Nanobody variants against a polymerase beta nucleotidyltransferase domain

The starting design is a 123-residue nanobody (VHH) modelled against a polymerase beta nucleotidyltransferase domain-containing protein from Pseudomonadota. All structures and binding effects here are computed, and none is measured.

Target sequence: MSEQQLALIHNILATWLPAHEVRLFGSRARGTSKPYSDLDLVIMGETPTTLTTMGQLHEAFANSDLPWRVDLVDWASTSPDFRAHIANHSVQLPTPKTL

Starting design: QVQLQESGGGLVQAGGSLRLSCTASGRLLSNLGMGWFRQAPGKDREFVAAIRRRDGSTDNAGSVKGRFTISRDNAKNTVYLQMNSLKPEDTAVYYCAASYESYPMTPENVAYWGQGTQVTVSS

The two are predicted to dock like this:
């Protein structure tokens, strides 16, 4: 991901999720991504994100210039097996140097 | 912890249709990306189609575009593959697959495989 792409991601997340940690998982966390790979993000926290906020996030990412889809998963709404996967396979979302 | 069971395979004449089903036990499919792979004798397992967990968007291998449609019914914990206009080269064992990760689905990121169902297309 470029610095400009990271800045765009962080700006969208700061607009709609200012109080949540968001972590990266999937191929981009492992360093095995292809140029067309989805971005896998998990919203951390014990309180589920509202359907309205999730809809706003999906729309913001869909209207962005990002060249791949962004898949958002809400930790509070996931199964124990999924939570175990995230615990073992997620990383902090990189912070852009200029943001 | 997730068990995947395929059904609906069989013998069909070229130009025919089949619908494969894959039912998951012990898990809500809404948390998983779902897909289908196939393996013909002497060939590697290849991607057929996938459906994303959230928005239900799909991706198909080029060889099956316009002929195969993946869908899911989360209330029944089931994913489907509608196969139309079948060709002899579609003959393979078809495997249901589930992943915690989104597109692309690869054999390396599949967390759970089904046992497979044979599809045979006669000429």
């Amino acid at each position: 991901m470029s610095e400009q792409q990271l800045a765009l991601i962080h700006n969208i997340l700061a607009t709609w999720l200012p109080a949540h940690e968001v972590r990266l998982f999937g191929s981009r966390a492992r360093g095995t991504s292809k140029p067309y790979s989805d971005l896998d993000l998990v919203i951390m926290g014990e309180t589920p994100t509202t359907l309205t906020t999730m809809g706003q996030l999906h729309e913001a990412f869909a209207n962005s210039d990002l060249p791949w889809r962004v898949d958002l998963v809400d930790w509070a709404s996931t199964s124990p097996d999924f939570r175990a996967h995230i615990a073992n396979h997620s990383v902090q979302l990189p912070t852009p140097k200029t943001l | 912890q997730v068990q995947l069971q395929e059904s609906g395979g069989g013998l069909v004449q070229a130009g025919g249709s089949l619908r494969l089903s894959c039912t998951a036990s012990g898990r809500l499919l809404s948390n998983l990306g779902m897909g289908w792979f196939r393996q013909a004798p002497g060939k590697d397992r290849e991607f057929v189609a996938a459906i994303r967990r959230r928005d239900g968007s799909t991706d198909n291998a080029g060889s099956v575009k316009g002929r195969f449609t993946i869908s899911r019914d989360n209330a029944k914990n089931t994913v489907y593959l509608q196969m139309n206009s079948l060709k002899p080269e579609d003959t393979a064992v078809y495997y249901c697959a589930a992943s915690y990760e989104s597109y692309p689905m690869t054999p390396e990121n599949v967390a759970y495989w089904g046992q497979g169902t044979q599809v045979t297309v006669s000429s």

Numbering runs sequentially along each chain, without an antibody scheme. The binder's CDR2 forms salt bridges from Arg52 to target Asp38, from Arg53 to target Asp40 and Asp71, and from Asp55 to target Arg69. In CDR3, Tyr100 rests against target Asp81, Phe82 and His85, Glu101 pairs with target Arg30, and residues 102 to 104 follow the target's Tyr36–Asp38 loop. From CDR1, Arg27 reaches target Asp81. This is the first working design, and each variant is built on and compared with the working design of the moment.

Variant 1. Alanine goes in place of Ser102, which hydrogen-bonds to target Asp38, lies against Asp71 and bonds through its backbone to Asp40. After this mutation, the binder is predicted to show a loss in affinity. Alanine keeps the packing and the backbone bond but not the bond to Asp38, so the hydroxyl probably earns its place among these carboxylates. Ser102 stays.

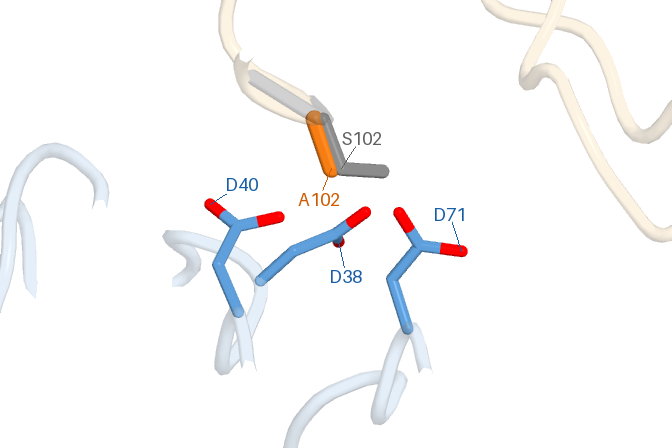
Alanine in place of Ser102 beside target Asp38, Asp40 and Asp71, with the old side chain gray, the new one orange and target residues blue. Throughout, dashed lines are the polar contacts of just the one model drawn; the text follows the consensus of the predictions, so the two can differ.

Variant 2. Asparagine goes in place of Tyr103, and phenylalanine in place of Tyr112. Tyr103 leans on target Tyr36 and bonds through its backbone to Asp38, while Tyr112 only grazes Asp81. The pair renders the binder about equally potent in the prediction. Asn103 gives up the Tyr36 contact but keeps the backbone bonds, and Phe112 remains peripheral. The main chain at 103 may matter more than the ring, though new contacts from binder Arg27 to target Ser79 and binder Arg54 to target His58 could mask a cost. Neither mutation is kept.

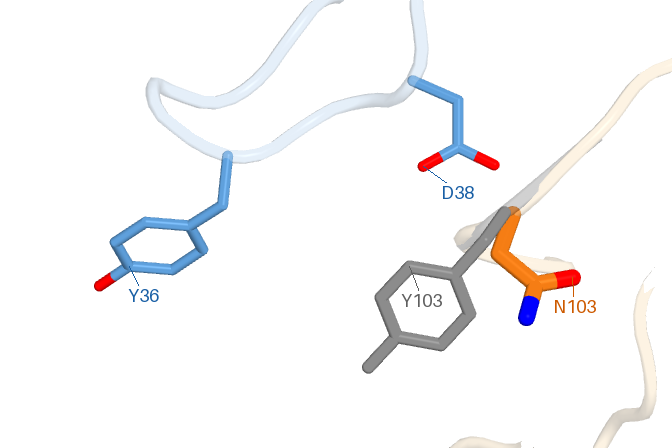
Asparagine in place of Tyr103, with target Tyr36 and Asp38.

Variant 3. Leucine goes in place of Tyr112, at the fringe of target Asp81. The change seems to do nothing much to predicted binding. Leu112 has no lasting contact with the target, and binder Arg54 picks up His58. With phenylalanine also tolerated, position 112 appears to contribute little. The working design stands.

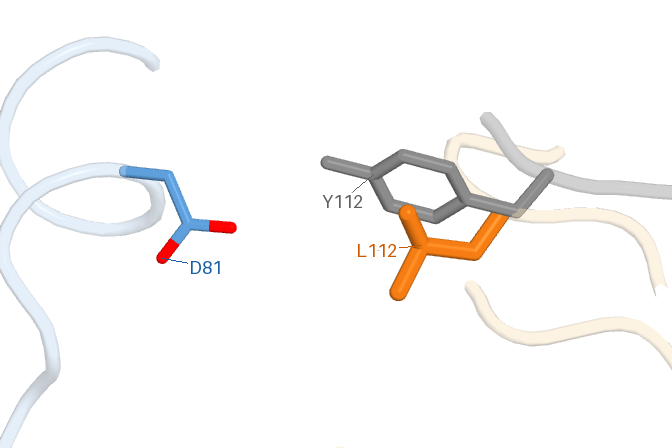
Leucine in place of Tyr112, with target Asp81.

Variant 4. This evaluates leucine in place of Arg27, the partner of target Asp81, and glutamate in place of Tyr103, which lies along target Tyr36 and Asp38. The binder is predicted to bind more weakly. Its placement is too uncertain to read contacts from. Leucine cannot form a salt bridge, and glutamate would bring negative charge near Asp38, so either could be responsible. Both are dropped.

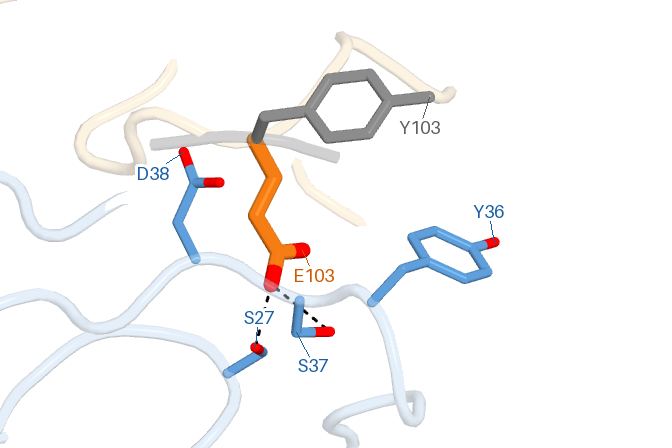
Glutamate in place of Tyr103, with target Ser27, Tyr36, Ser37 and Asp38.

Variant 5. Arginine alone goes in place of Tyr103, the neighbour of target Tyr36 and Asp38. After this mutation, the computed affinity falls sharply. No reliable pose emerges, so contacts cannot explain the loss. Since neutral asparagine is tolerated and both variants with a charge here fare badly, the position may prefer an uncharged side chain. Tyr103 stays.

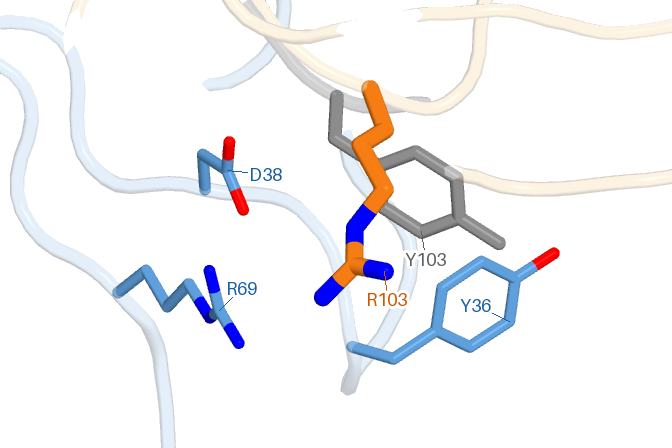
Arginine in place of Tyr103, with target Tyr36, Asp38 and Arg69.

Variant 6. Phenylalanine goes in place of Asn31, which brushes target Ser77 to Ser79 and Phe82. Tyrosine goes in place of Arg52, which pairs with target Asp38 and lies against Arg69 despite their like charges. The mutations render the binder less potent in the model, and it finds no settled position. Losing the salt bridge is a plausible cause, but so is the added bulk at 31. Neither is carried forward.

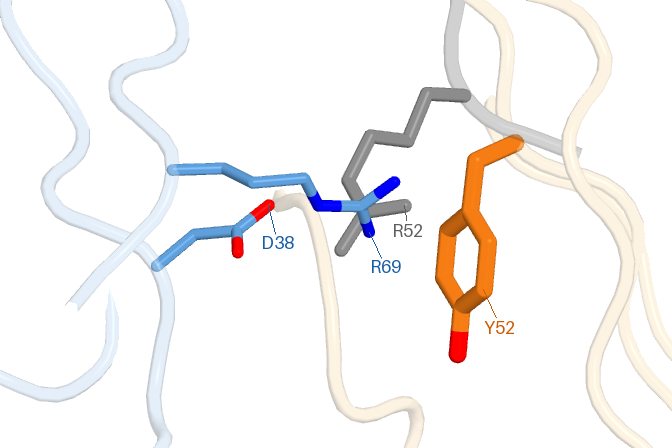
Tyrosine in place of Arg52, with target Asp38 and Arg69.

Variant 7. Alanine goes in place of Ser99, which has no regular target contact, and aspartate in place of Glu101, which lies over target Phe25 and Gly26 and pairs with Arg30. The change seems to help predicted binding. Asp101 keeps the salt bridge, leaves Phe25 and gains a hydrogen bond to the backbone of target Ser27, although it sits near the like charge of Asp40. Binder Asn31 now engages target Thr78 and Ser79, while binder Arg53 leaves Phe82 and Tyr103 trades one bond to Asp38 for packing. The shorter acid may fit this loop better, but Ala99, still away from the target, could act by shaping CDR3. Both enter the working design.

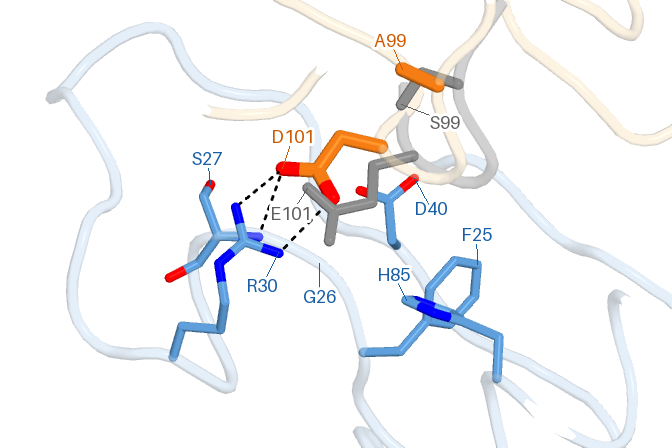
Aspartate in place of Glu101 and alanine in place of Ser99, with target Phe25, Gly26, Ser27, Arg30, Asp40 and His85.

Variant 8. This evaluates threonine in place of Arg27, which holds a salt bridge to target Asp81. The binder is predicted to bind more strongly. Thr27 hydrogen-bonds to both Ser79 and Asp81 of the target. Around it, binder Val2 meets Asp81, Asn31 adds a bond to Ser79, and Tyr100 bonds to Asp81. A short polar side chain probably lets this edge of the binder settle closer, outweighing an ion pair made by a long, flexible one. Thr27 is kept.

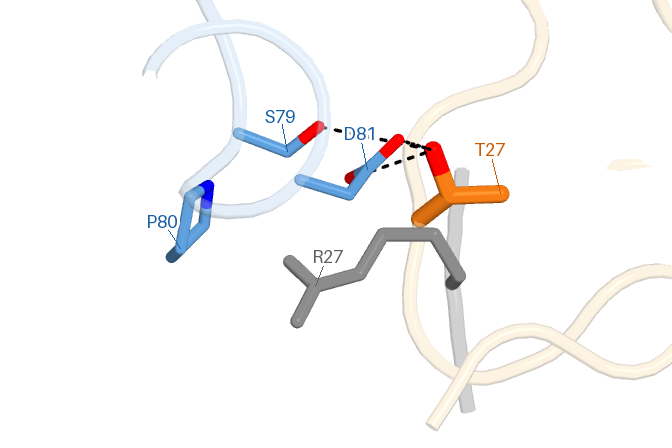
Threonine in place of Arg27, with target Ser79, Pro80 and Asp81.

Variant 9. Tyrosine goes in place of the binder's Gly26, alanine in place of Gly33, and glutamate in place of Asp55. Gly26 skims target Asp81, Gly33 makes no steady contact, and Asp55 pairs with target Arg69. After these mutations, the binder shows a predicted gain in affinity. The contacts do not explain it: Tyr26 and Ala33 add none, and Glu55 exchanges the salt bridge for a glancing touch. Replacing glycines might stiffen CDR1, but no mutation is isolated. All three join the working design.

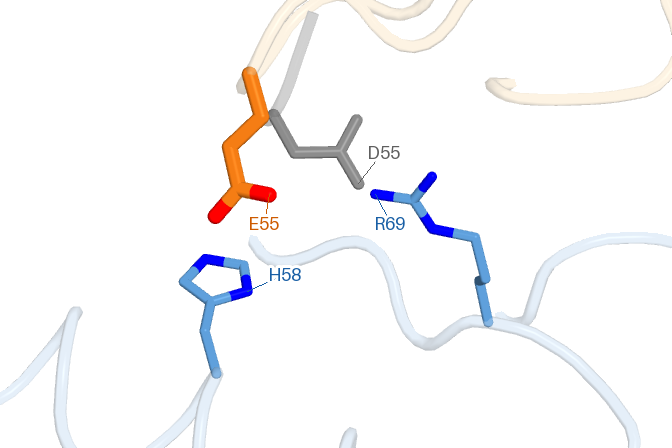
Glutamate in place of Asp55, with target His58 and Arg69.

Variant 10. Arginine goes in place of Pro104, which nestles against target Tyr36 and Ser37. This renders the binder far less potent in the prediction, with no dependable pose. Proline likely supplies both a compact packing surface and a fixed bend in CDR3, and a long, charged side chain offers neither. Pro104 stays.

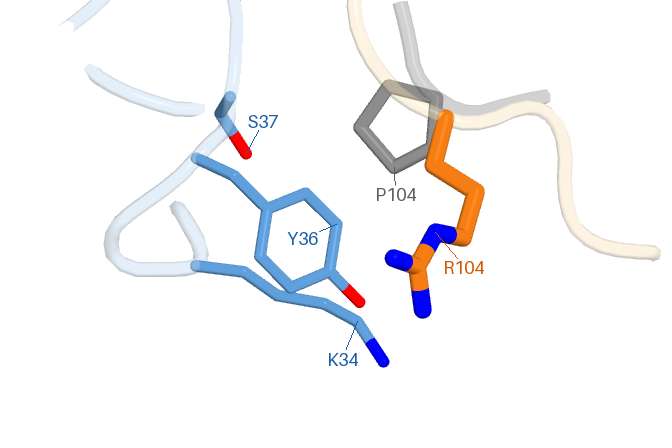
Arginine in place of Pro104, with the variant laid onto the earlier design's pose beside target Lys34, Tyr36 and Ser37.

Variant 11. Leucine goes in place of Arg52 and histidine in place of Ser102, residues that hold target Asp38 by a salt bridge and a hydrogen bond respectively. The change seems to hurt predicted binding badly. The binder docks differently, with Leu52 off the target and His102 just reaching Asp38. Leucine lacks the charge and histidine may be too large for the serine's space, but their shares cannot be separated. Both are discarded.

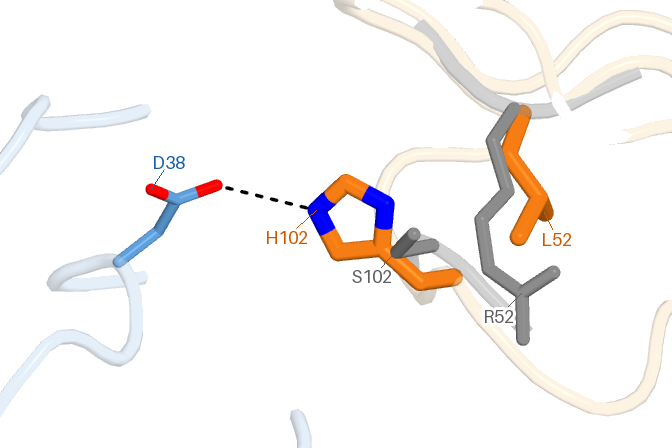
Histidine in place of Ser102 and leucine in place of Arg52 near target Asp38, with the old binder laid onto the new pose.

Variant 12. This evaluates isoleucine in place of Leu28, serine in place of Arg52, and leucine in place of Tyr100. Leu28 touches target Ser79, Arg52 pairs with Asp38, and Tyr100 bonds to Asp81 while resting on Phe82 and His85. The binder is predicted to bind much more weakly, and its placement is unresolved. The loss of the charge at 52 or of the ring and hydroxyl at 100 could account for this, and Ile28 cannot be judged separately. None is kept.

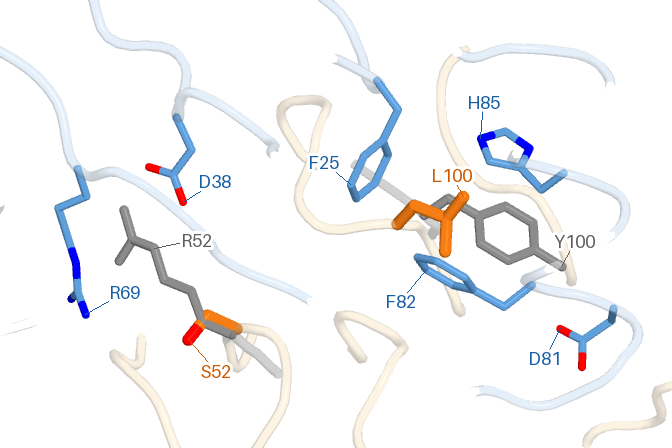
Leucine in place of Tyr100 and serine in place of Arg52, with the variant laid onto the earlier design's pose beside target Phe25, Asp38, Arg69, Asp81, Phe82 and His85.

Variant 13. Histidines go in place of Arg52 and Tyr100, and glutamate in place of Tyr103. The old residues engage target Asp38, the Asp81–His85 helix and the Tyr36 loop respectively. After these mutations, the modelled affinity drops steeply. In an altered pose, His52 is out of contact, His100 moves to target Phe25, Asp71 and Val73, and Glu103 pairs with Arg30. These new interactions apparently cannot make up for the original arrangement. The working design is unchanged.

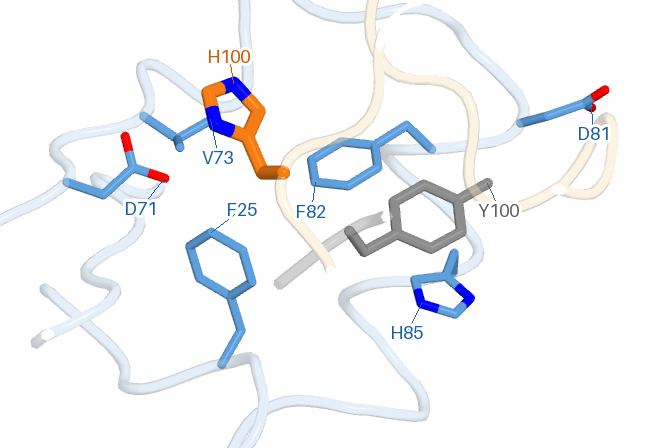
Histidine in place of Tyr100, with target Phe25, Asp71, Val73, Asp81, Phe82 and His85.

Variant 14. Threonine goes in place of Arg54, which now bonds to and lies against target His58. Glutamate goes in place of Asp101, which engages target Arg30 and the Ser27 backbone. The pair renders the binder less potent by computation. Thr54 still touches His58 but bonds to Asp71 instead, and Glu101 keeps the salt bridge while losing the bond to Ser27. This agrees with variant 7 in suggesting the shorter acid, although neither variant tests it alone. Both mutations are dropped.

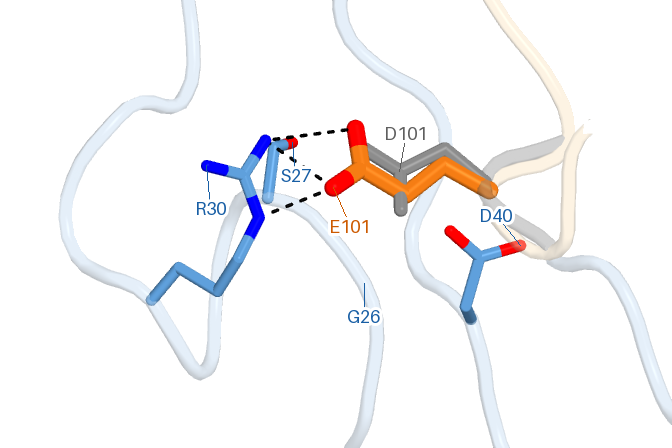
Glutamate in place of Asp101, with target Gly26, Ser27, Arg30 and Asp40.

Variant 15. Serine alone goes in place of Arg52, the residue spanning target Asp38 and Arg69. The change seems to hurt, and the predicted loss is large. Ser52 holds no target residue, and CDR1 loosens too: Thr27 and Leu28 lose target Ser79, and Asn31 loses Phe82. The arginine's reach and charge probably help seat the whole binder, which fits the poor showing of every variant that replaces it. Arg52 stays.

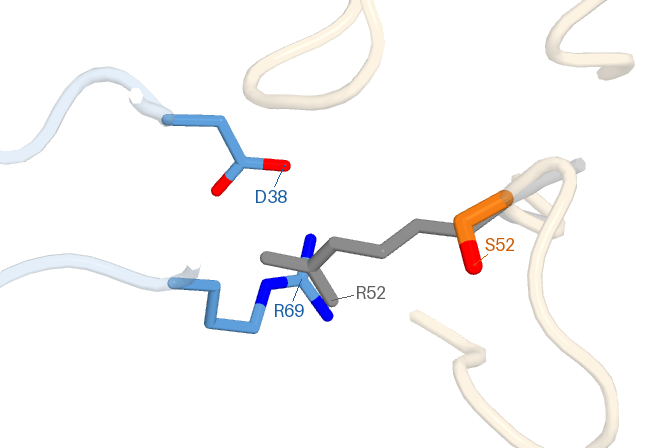
Serine in place of Arg52, with target Asp38 and Arg69.

Variant 16. This evaluates arginine in place of Thr27, alanine in place of Tyr100, and serine in place of Asp101. Thr27 bonds to target Ser79 and Asp81, Tyr100 rests on the Asp81–His85 helix, and Asp101 holds Ser27 and Arg30. The binder is predicted to bind far more weakly. It shifts to another pose, where Arg27 grazes target Glu59, Ala100 meets Phe25, and Ser101 sits loosely by Asp38 and Asp71. Removing these attachments together probably leaves too little to hold the original orientation. None is adopted.

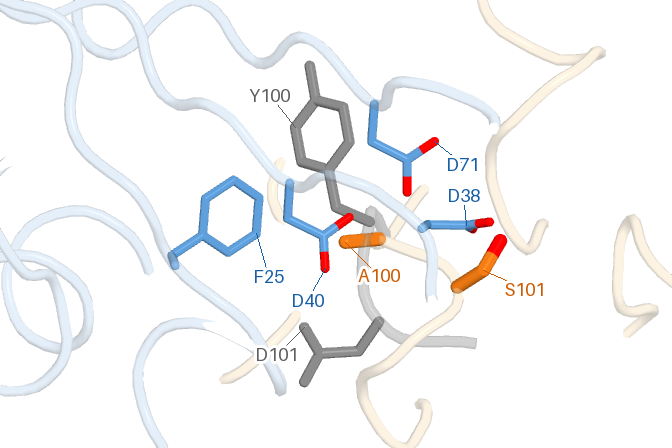
Alanine in place of Tyr100 and serine in place of Asp101 near target Phe25, Asp38, Asp40 and Asp71, with the old binder laid onto the new pose.

The best design overall is variant 9, which carries Tyr26, Thr27, Ala33, Glu55, Ala99 and Asp101. It is predicted to bind far better than the starting design, and its interface is modelled with confidence.

Final design: QVQLQESGGGLVQAGGSLRLSCTASYTLLSNLAMGWFRQAPGKDREFVAAIRRREGSTDNAGSVKGRFTISRDNAKNTVYLQMNSLKPEDTAVYYCAAAYDSYPMTPENVAYWGQGTQVTVSS

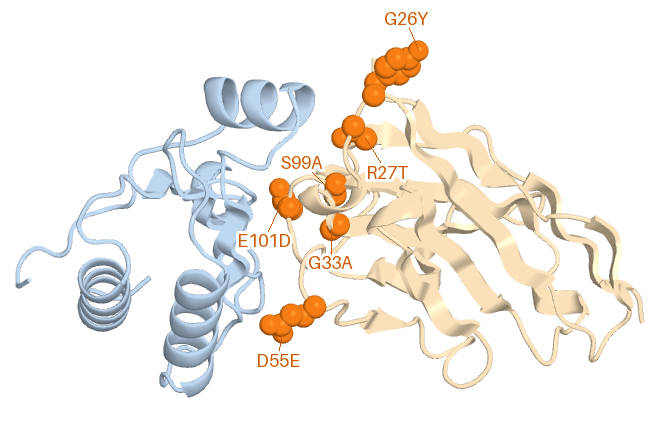
The whole final complex, with the target pale blue, the binder pale orange and side chains that differ from the start as orange spheres.

The predictions favor a binder that meets the target's acidic cluster with long, positive side chains and a small hydroxyl. Arg52 on target Asp38 has the clearest support, and Ser102 bonds to the same carboxylate. Arg53 on target Asp40 and Asp71 fits the pattern but is never varied. Target Ser79 and Asp81 suit a short hydrogen-bonding residue such as Thr27, backed by Asn31. Tyr100 supplies a ring and hydroxyl for the adjoining helix, and Asp101 a short acid for target Ser27 and Arg30, though both are tested only in combination. Along the target's Tyr36 loop, the models favor Pro104 and an uncharged residue at 103 that preserves the backbone pairing with Asp38. Position 112 is permissive, and a salt bridge from 55 appears dispensable. The predictions argue against replacing Arg52, removing the hydroxyl at 102, putting charge at 103 or arginine at 104, and stripping several of these attachments at once.